A binder for this bacterial SnoaL-like domain-containing protein faces a mixed chemical problem. The site is largely nonpolar, made of phenylalanines, prolines and aliphatic side chains, yet its loops also expose polar backbone groups. The binder must fit the greasy surfaces closely while offering hydrogen bonds to any backbone it shields from water.

The target sequence: MTSKTPAAEPNDLGKYFIERANAGDVDGLVALYEPDAVLAFPPGNLATGHAEIREVYEQFLAAAPVLTPGRQHPVLVSNDLALTASTLTTGEVAVEIARRQPDGTWLWTLDQPVLIP

The starting nanobody (VHH): EVQLVESGGGLVKPGGSLRLSCAASGFILYFAVMAWFRQAPGKEREFVSKIEIQELPEYADSVKGRFTISRDNAKNSLYLQMNSLRAEDTAVYYCARQKTARSPGDYIWGQGTLVTVSS

Predicted starting complex, target first:
């Protein structure tokens, strides 16, 4: 199942990530990222661009994960950039940089889902 | 092709320590639900410890505070640090991968490594 709902606010990206990951929607996960985005996942691996990001999430979703939303921190916005961050129940910290697109919606350009393990 | 290869078993005196290793190939270990099980002679295989993404590690009551499960993503390896070993810890220890996070009880198994705790 593929979701196309664009993120109207920066923190929509994290909400959609959880929903789409739990639904096994790899196309929907890739759609959260700019075409040239960089993803640091799993720890120690960098994926650049949609093709590499898709490969990571295909392997991630093959494990059929069940993700619980973390506590989202207040968004910091400067111009067309937003810093988004979440603390998971395990104490792990995810952080991302989102960029405002020409149509006013948001996409991730940098993603560190395991900044603090 | 998924493979799990355990090592680090051996003979150790009560109160001693051992570290078991499990080298994984054919998948990204970090994304998998990974577990340790053990089987003593004449007994059924029993759960020891489990680790998975976004969850704190789980332990059987009999090993809590003595055993620690961990991963090394760079080496695609799972570990079990066993401290304060007791005679009842004597068993063949198995590395296991749950086939998916949503299929408890359905495992791919390694060959096992023997741990003998004896005076």

All structures and binding effects here are model predictions, and experiments might show something different. Numbering runs sequentially along each chain, not by an antibody scheme. Each round mutates the nanobody and compares it with the reference, the best design so far; a mutation is carried forward only if it improves on that design.

## Round 1: Ile28Leu

Ile28, in CDR1, rests against target Gln59. Moving its branch point with Ile28Leu is expected to reduce affinity. Leucine adds contact with target Val56 and a backbone hydrogen bond to Gln59, but the nanobody shifts, and other residues lose packing on target Phe41 and Leu88. Those losses probably outweigh the local gain.

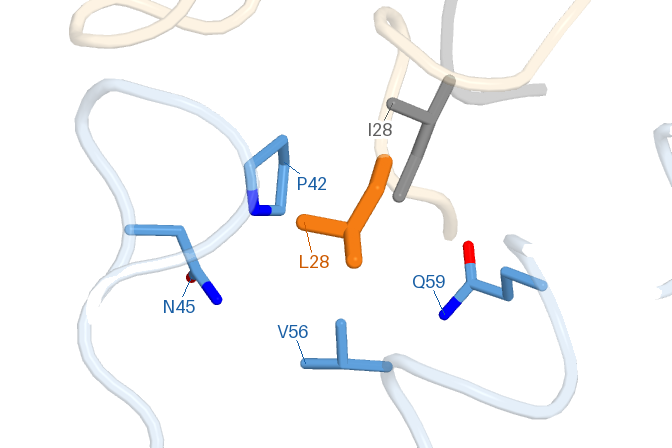
Ile28Leu, with the old side chain gray, the new one orange, and target Pro42, Asn45, Val56 and Gln59 blue. Here and below, any dashes link polar atoms that lie close in one sampled model; only those that persist from model to model count as bonds in the text.

## Round 2: Arg102Leu

In CDR3, Arg102 hydrogen-bonds to the target backbone at Asn22, Ala64 and Pro65, and lies against Ala64 and Val66. The Arg102Leu variant is predicted to bind far worse, and no reliable bound arrangement emerges. Leucine's side chain cannot donate hydrogen bonds, so an anchor is probably lost.

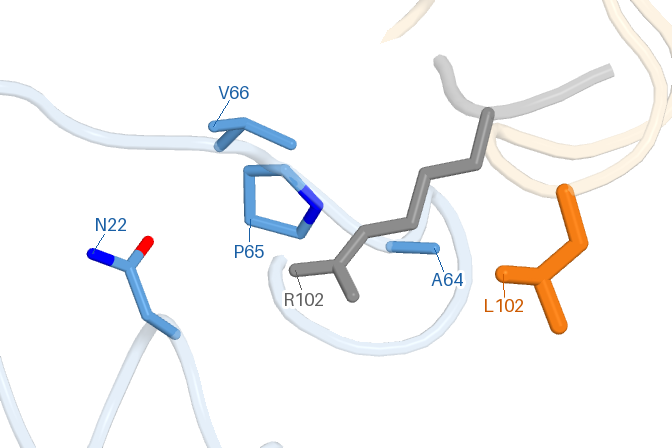
Arg102Leu laid onto the reference pose, beside target Asn22, Ala64, Pro65 and Val66.

## Round 3: Ile53Met

Ile53, in CDR2, touches target Phe41 and Phe60. Ile53Met is predicted to destabilize the complex. Methionine keeps only Phe60, while binder Leu56 leaves target Thr90 and binder Arg102 loses its bond to target Asn22. A flexible, unbranched chain may fit these rings less snugly.

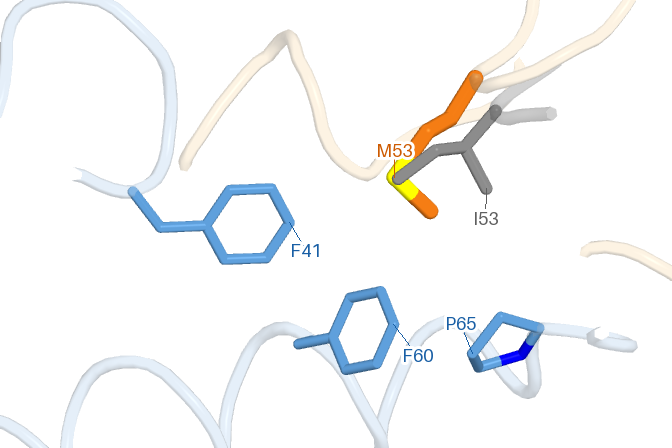
Ile53Met near target Phe41, Phe60 and Pro65.

## Round 4: Arg102Tyr

Arg102Tyr puts a phenol where arginine bonds to the target backbone. It is expected to reduce affinity. Tyrosine only grazes target Ala64, and the backbone hydrogen bond between binder Ala101 and target Ala63 disappears. A hydroxyl on a rigid ring seems a poor substitute for arginine's guanidinium group.

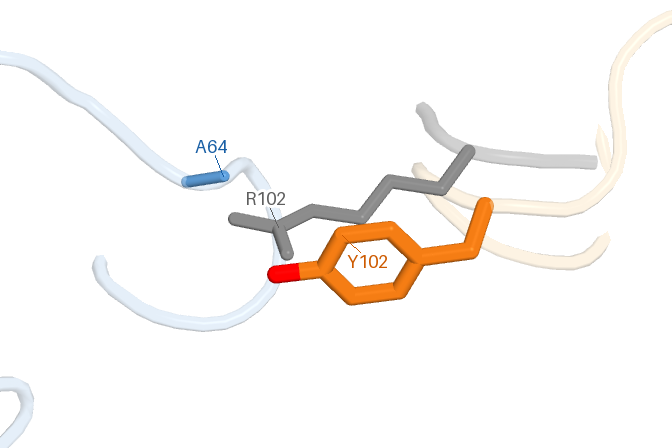
Arg102Tyr near target Ala64, with the old binder laid onto the new pose.

## Round 5: Gln54Leu

Gln54, in CDR2, sits against target Leu67 and Leu88. Gln54Leu makes it nonpolar and is predicted to be damaging. Leucine retains only Leu67. Binder Ala101 gains contact with target Ala64, but CDR3 loses hydrogen bonds to target Asn22, Ala63 and Ala64. Shape may matter more here than matching greasy neighbors with a greasy residue.

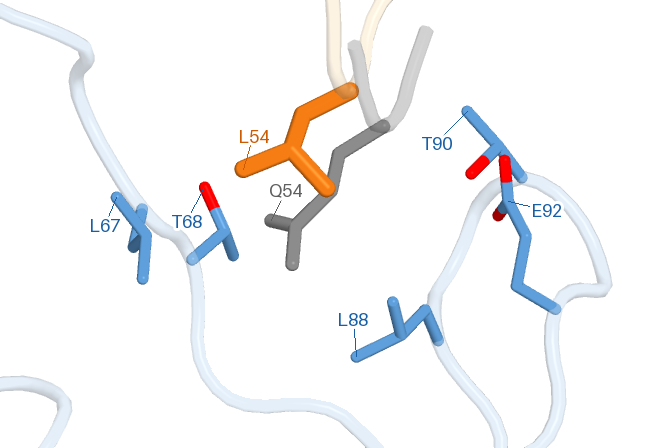
Gln54Leu among target Leu67, Thr68, Leu88, Thr90 and Glu92.

## Round 6: Tyr30Leu

Tyr30, in CDR1, covers target Phe41, Pro42 and Pro43. Tyr30Leu is predicted to destabilize the complex greatly, leaving the nanobody without a convincing placement. Aromatic faces stack well on proline rings, and leucine probably cannot reproduce that broad contact.

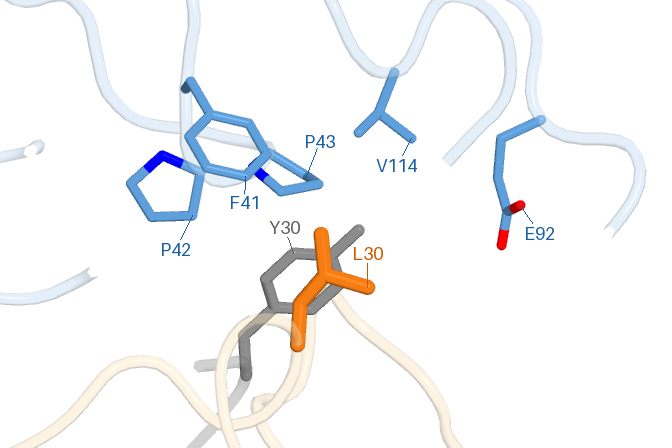
Tyr30Leu with target Phe41, Pro42, Pro43, Glu92 and Val114.

## Round 7: Ile53Val

Ile53Val trims a carbon from the side chain touching target Phe41 and Phe60. The variant is predicted to bind far worse, and its position on the target becomes uncertain. Together with the methionine result, this suggests that both reach and branching matter.

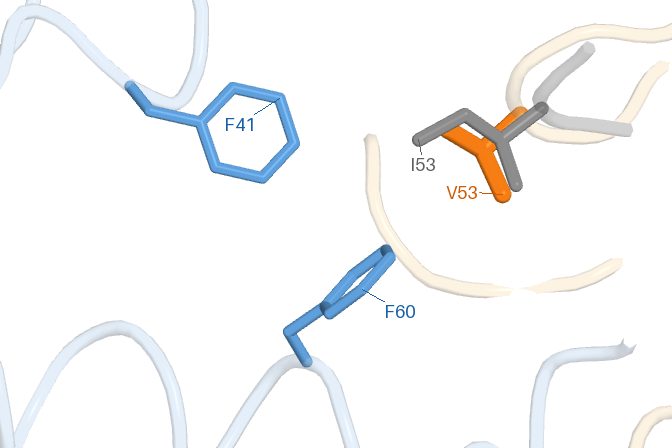
Ile53Val beside target Phe41 and Phe60.

## Round 8: Arg102Thr

Arg102Thr places a short polar residue where arginine reaches target Asn22 and the Ala64 loop. This is predicted to be damaging. Threonine makes no lasting contact, and binder Ala101 loses its bond to target Ala63, although binder Ile28 picks up target Pro42. Polarity without length appears insufficient.

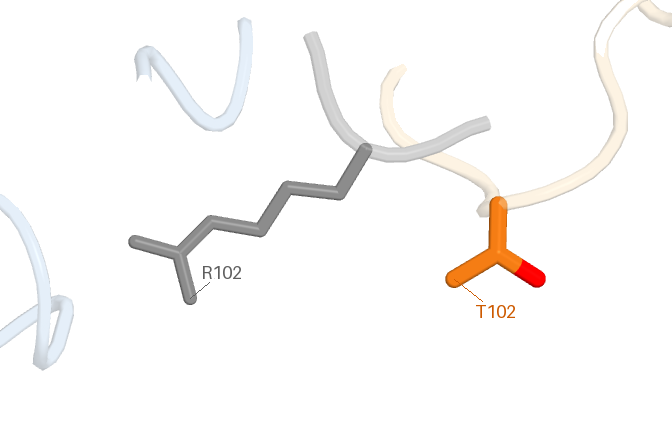
Arg102Thr, with the old binder laid onto the new pose and no target residue close enough to draw.

## Round 9: Arg102Ser

Arg102Ser exchanges the same backbone-binding arginine for a still smaller residue. It is expected to reduce affinity sharply, and no dependable pose results. Serine is presumably too short as well, though the contacts do not explain why it fares worse than threonine.

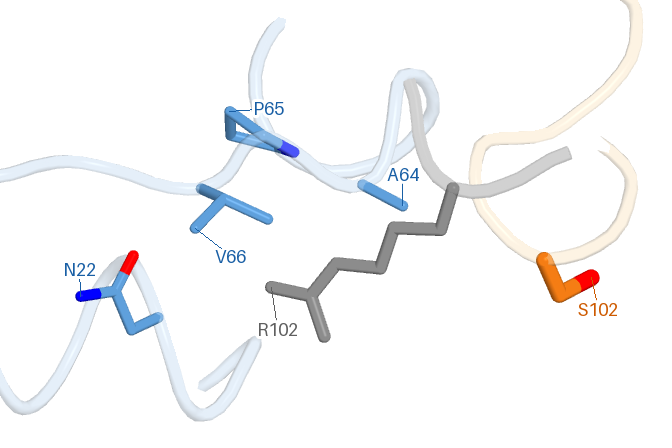
Arg102Ser laid onto the reference pose, near target Asn22, Ala64, Pro65 and Val66.

## Round 10: Arg102Trp

Arg102Trp brings a large ring to the position that lies along target Ala64 and Val66. The variant is predicted to bind worse. Tryptophan merely brushes target Ala62. Binder Ile28 gains a backbone hydrogen bond to target Gln59, but contacts with target Phe41 and Leu88 are lost. Bulk apparently cannot replace arginine's hydrogen bonding.

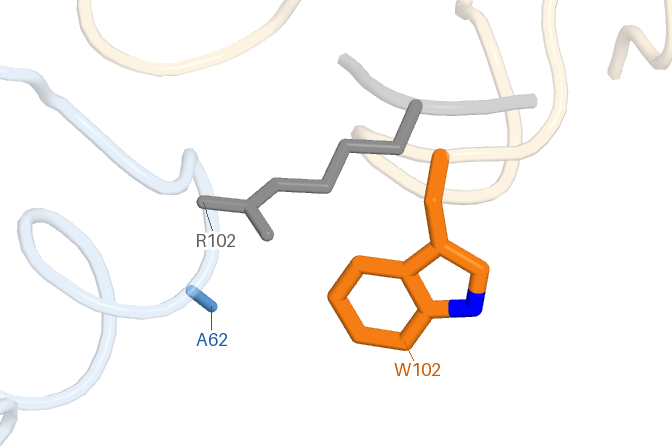
Arg102Trp near target Ala62, with the old binder laid onto the new pose.

## Round 11: Gln54Gly

Gln54Gly removes the side chain that meets target Leu67 and Leu88, a change predicted to destabilize the complex. Glycine hardly reaches target Thr90, and binder Arg102 loses its hydrogen bonds to the target backbone. Leucine here also disturbs CDR3, so glutamine may help seat the whole nanobody.

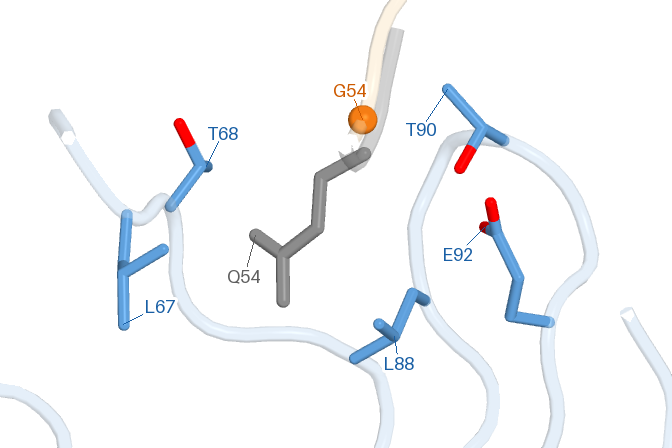
Gln54Gly among target Leu67, Thr68, Leu88, Thr90 and Glu92.

## Round 12: Phe31Tyr

Phe31, in CDR1, nestles among target Phe41, Pro42, Val56, Gln59 and Phe60. Adding a hydroxyl through Phe31Tyr is expected to reduce affinity. The ring keeps all these neighbors except Val56. This mostly nonpolar patch probably offers little repayment for taking a hydroxyl out of water.

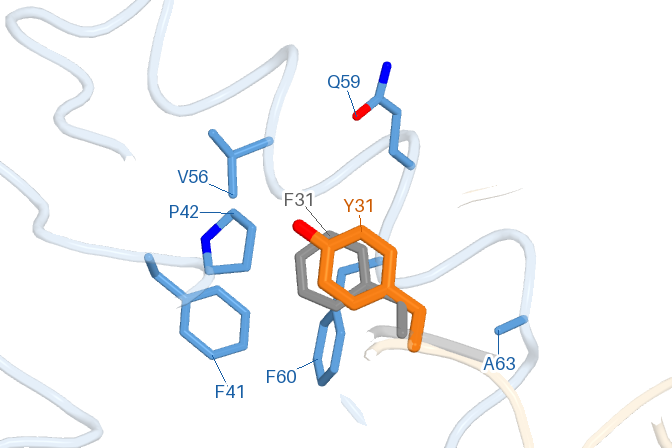
Phe31Tyr with target Phe41, Pro42, Val56, Gln59, Phe60 and Ala63.

## Round 13: Leu56Thr

Binder Leu56, in CDR2, leans on target Thr90. Leu56Thr is predicted to be severely damaging. Threonine finds no stable partner and the nanobody moves: its Ile28 gains contacts with target Pro42, Val56 and Gln59, while packing on target Phe41 and Leu88 is lost. Leucine's longer nonpolar chain may brace this edge of the interface.

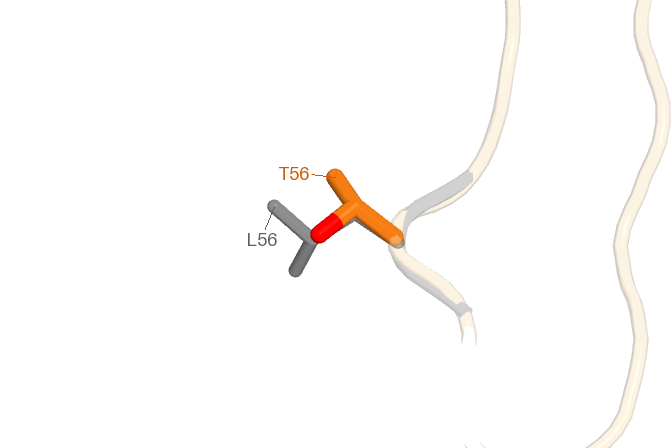
Leu56Thr, with the old binder laid onto the new pose and no target residue near enough to show.

## Round 14: Glu55Ser

Glu55, in CDR2, makes only glancing contact with target Thr90. Glu55Ser is predicted to be advantageous, and the variant becomes the reference. Serine touches Thr90 just as lightly, so the contacts do not explain the gain. One possibility is that removing a negative charge eases repulsion from a site that includes target Glu92.

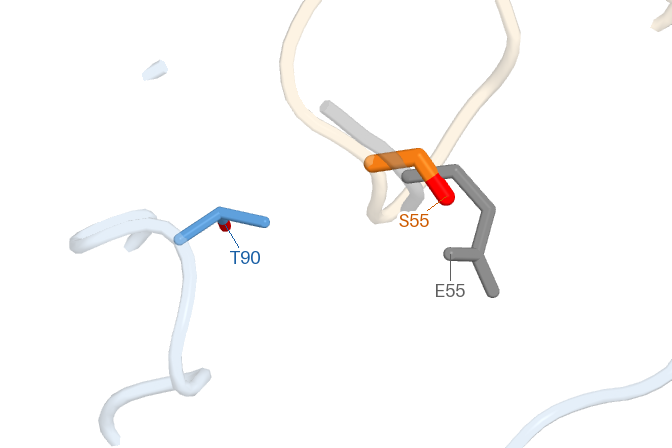
Glu55Ser beside target Thr90.

## Round 15: Thr100Ser

Thr100, in CDR3, contacts target Ala64. Made on the reference that now carries Ser55, Thr100Ser is expected to reduce affinity. Serine holds no steady contact, and binder Arg102 also stops packing against Ala64. Threonine's methyl group probably contributes to a close fit here.

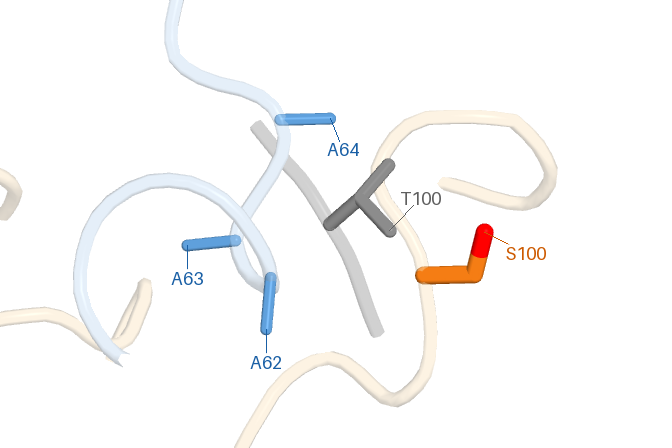
Thr100Ser near target Ala62, Ala63 and Ala64.

## Round 16: Phe31Leu

Phe31Leu replaces the ring lodged among target Phe41, Pro42, Val56, Gln59 and Phe60. The variant is predicted to bind far worse. Leucine misses Pro42 and Val56, and new hydrogen bonds from binder Ile28 to target Gln59 and from binder Asn73 to target Pro43 do not compensate. The patch seems to need a full nonpolar ring.

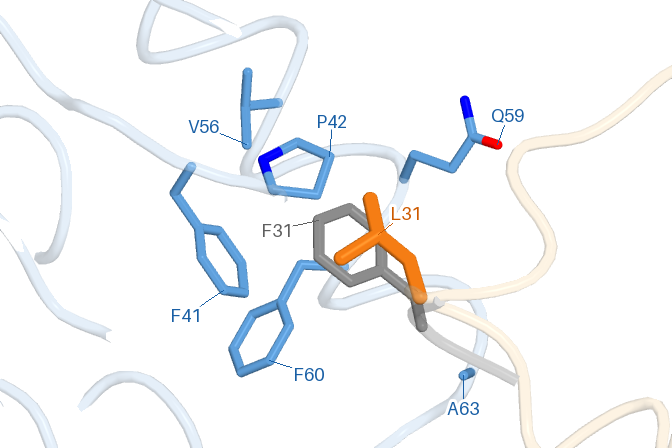
Phe31Leu with target Phe41, Pro42, Val56, Gln59, Phe60 and Ala63.

## Round 17: Ile28Met

Ile28Met lengthens the side chain resting on target Gln59. It is predicted to destabilize the complex strongly. Methionine adds contact with target Pro42 and a backbone hydrogen bond to Gln59, so the contacts leave the loss unexplained. Like leucine, it lacks isoleucine's branch next to the backbone, which may help shape CDR1.

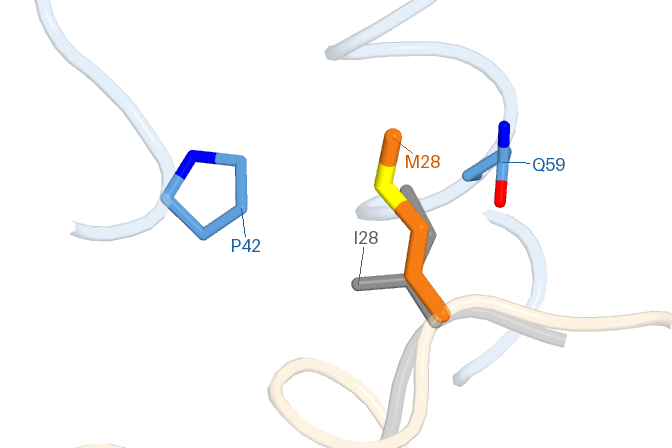
Ile28Met beside target Pro42 and Gln59.

## Round 18: Ala32Tyr

Ala32, in CDR1, has no consistent contact with the target. Ala32Tyr is expected to enhance affinity greatly, and it joins Ser55 in the reference. Tyrosine settles against target Ala63, as does binder Thr100, and binder Gln54 gains a hydrogen bond to the backbone of target Thr68. Binder Phe31 gives up target Val56. The ring probably fills unused space and improves the seating of the neighboring loops.

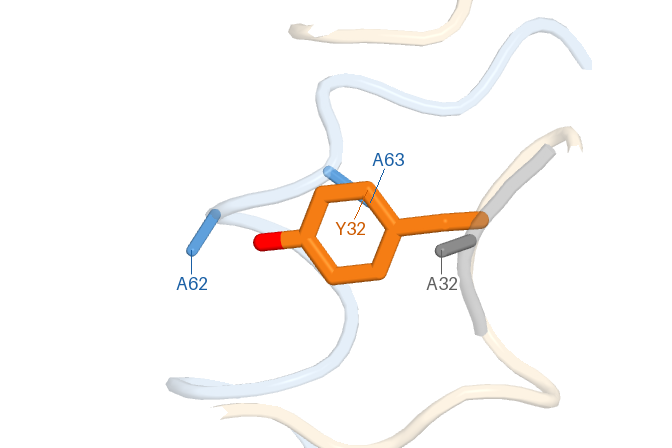
Ala32Tyr near target Ala62 and Ala63.

## Round 19: Thr100Ile

Binder Thr100 now touches target Ala63 and Ala64. Thr100Ile is predicted to be highly damaging. Isoleucine keeps the same partners, so the contacts offer no explanation. Since serine also falls short, the position may need both threonine's compact branched shape and its hydroxyl.

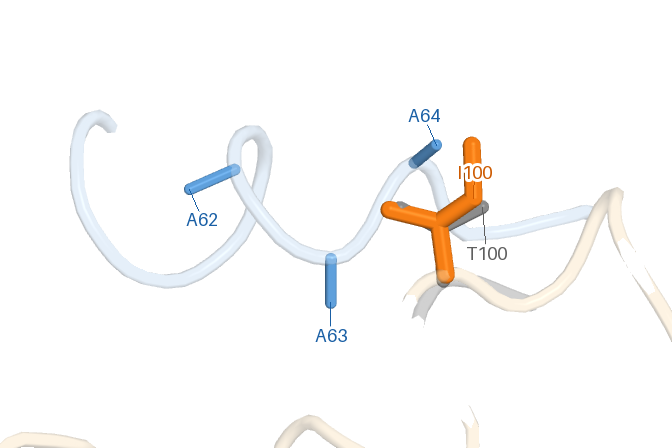
Thr100Ile near target Ala62, Ala63 and Ala64.

## What this target wants

The best design is Ala32Tyr + Glu55Ser. It is predicted to bind far better than the starting nanobody, with a confidently modelled interface.

Its sequence: EVQLVESGGGLVKPGGSLRLSCAASGFILYFYVMAWFRQAPGKEREFVSKIEIQSLPEYADSVKGRFTISRDNAKNSLYLQMNSLRAEDTAVYYCARQKTARSPGDYIWGQGTLVTVSS

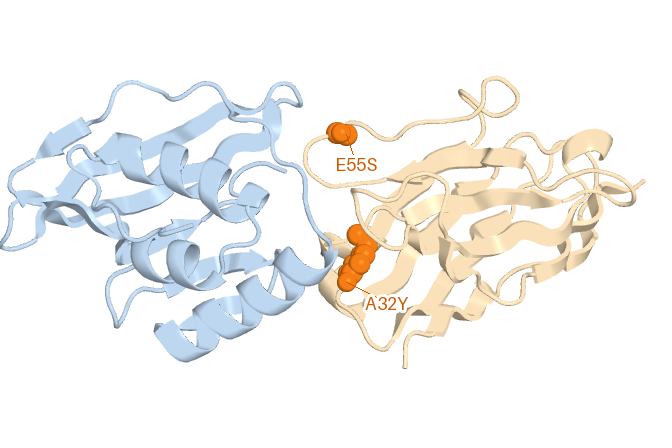
The final complex, with the target pale blue, the binder pale orange, and the side chains from Ala32Tyr + Glu55Ser as orange spheres.

The predictions favor a closely fitted nonpolar core. Binder Tyr30 lays an aromatic face over target Phe41, Pro42 and Pro43, while binder Phe31 puts a ring without a hydroxyl against target Phe41 and Phe60. Isoleucine is preferred at binder position 53, on target Phe60, and at position 28, on target Gln59. In CDR2, Gln54 meets target Leu67 and Leu88 and the backbone of Thr68, and binder Leu56 supplies the nonpolar reach to target Thr90.

For the target's exposed backbone, the predictions favor a long hydrogen-bond donor. Binder Arg102 engages target Asn22, Ala64 and Pro65, and no aliphatic, aromatic or small polar replacement tried matches it. Beside it, the backbone of binder Ala101 bonds to target Ala63, and threonine suits position 100 better than serine or isoleucine.

The predicted gains come from binder positions that begin with little or no contact: a tyrosine at 32 that reaches target Ala63, and a small neutral serine in place of glutamate at 55. The predictions argue against trading the core rings for leucine, reshaping the isoleucines, or making Gln54 and Thr100 greasier simply because their neighbors are nonpolar. An extra local contact is not enough, particularly when it costs packing or hydrogen bonds elsewhere.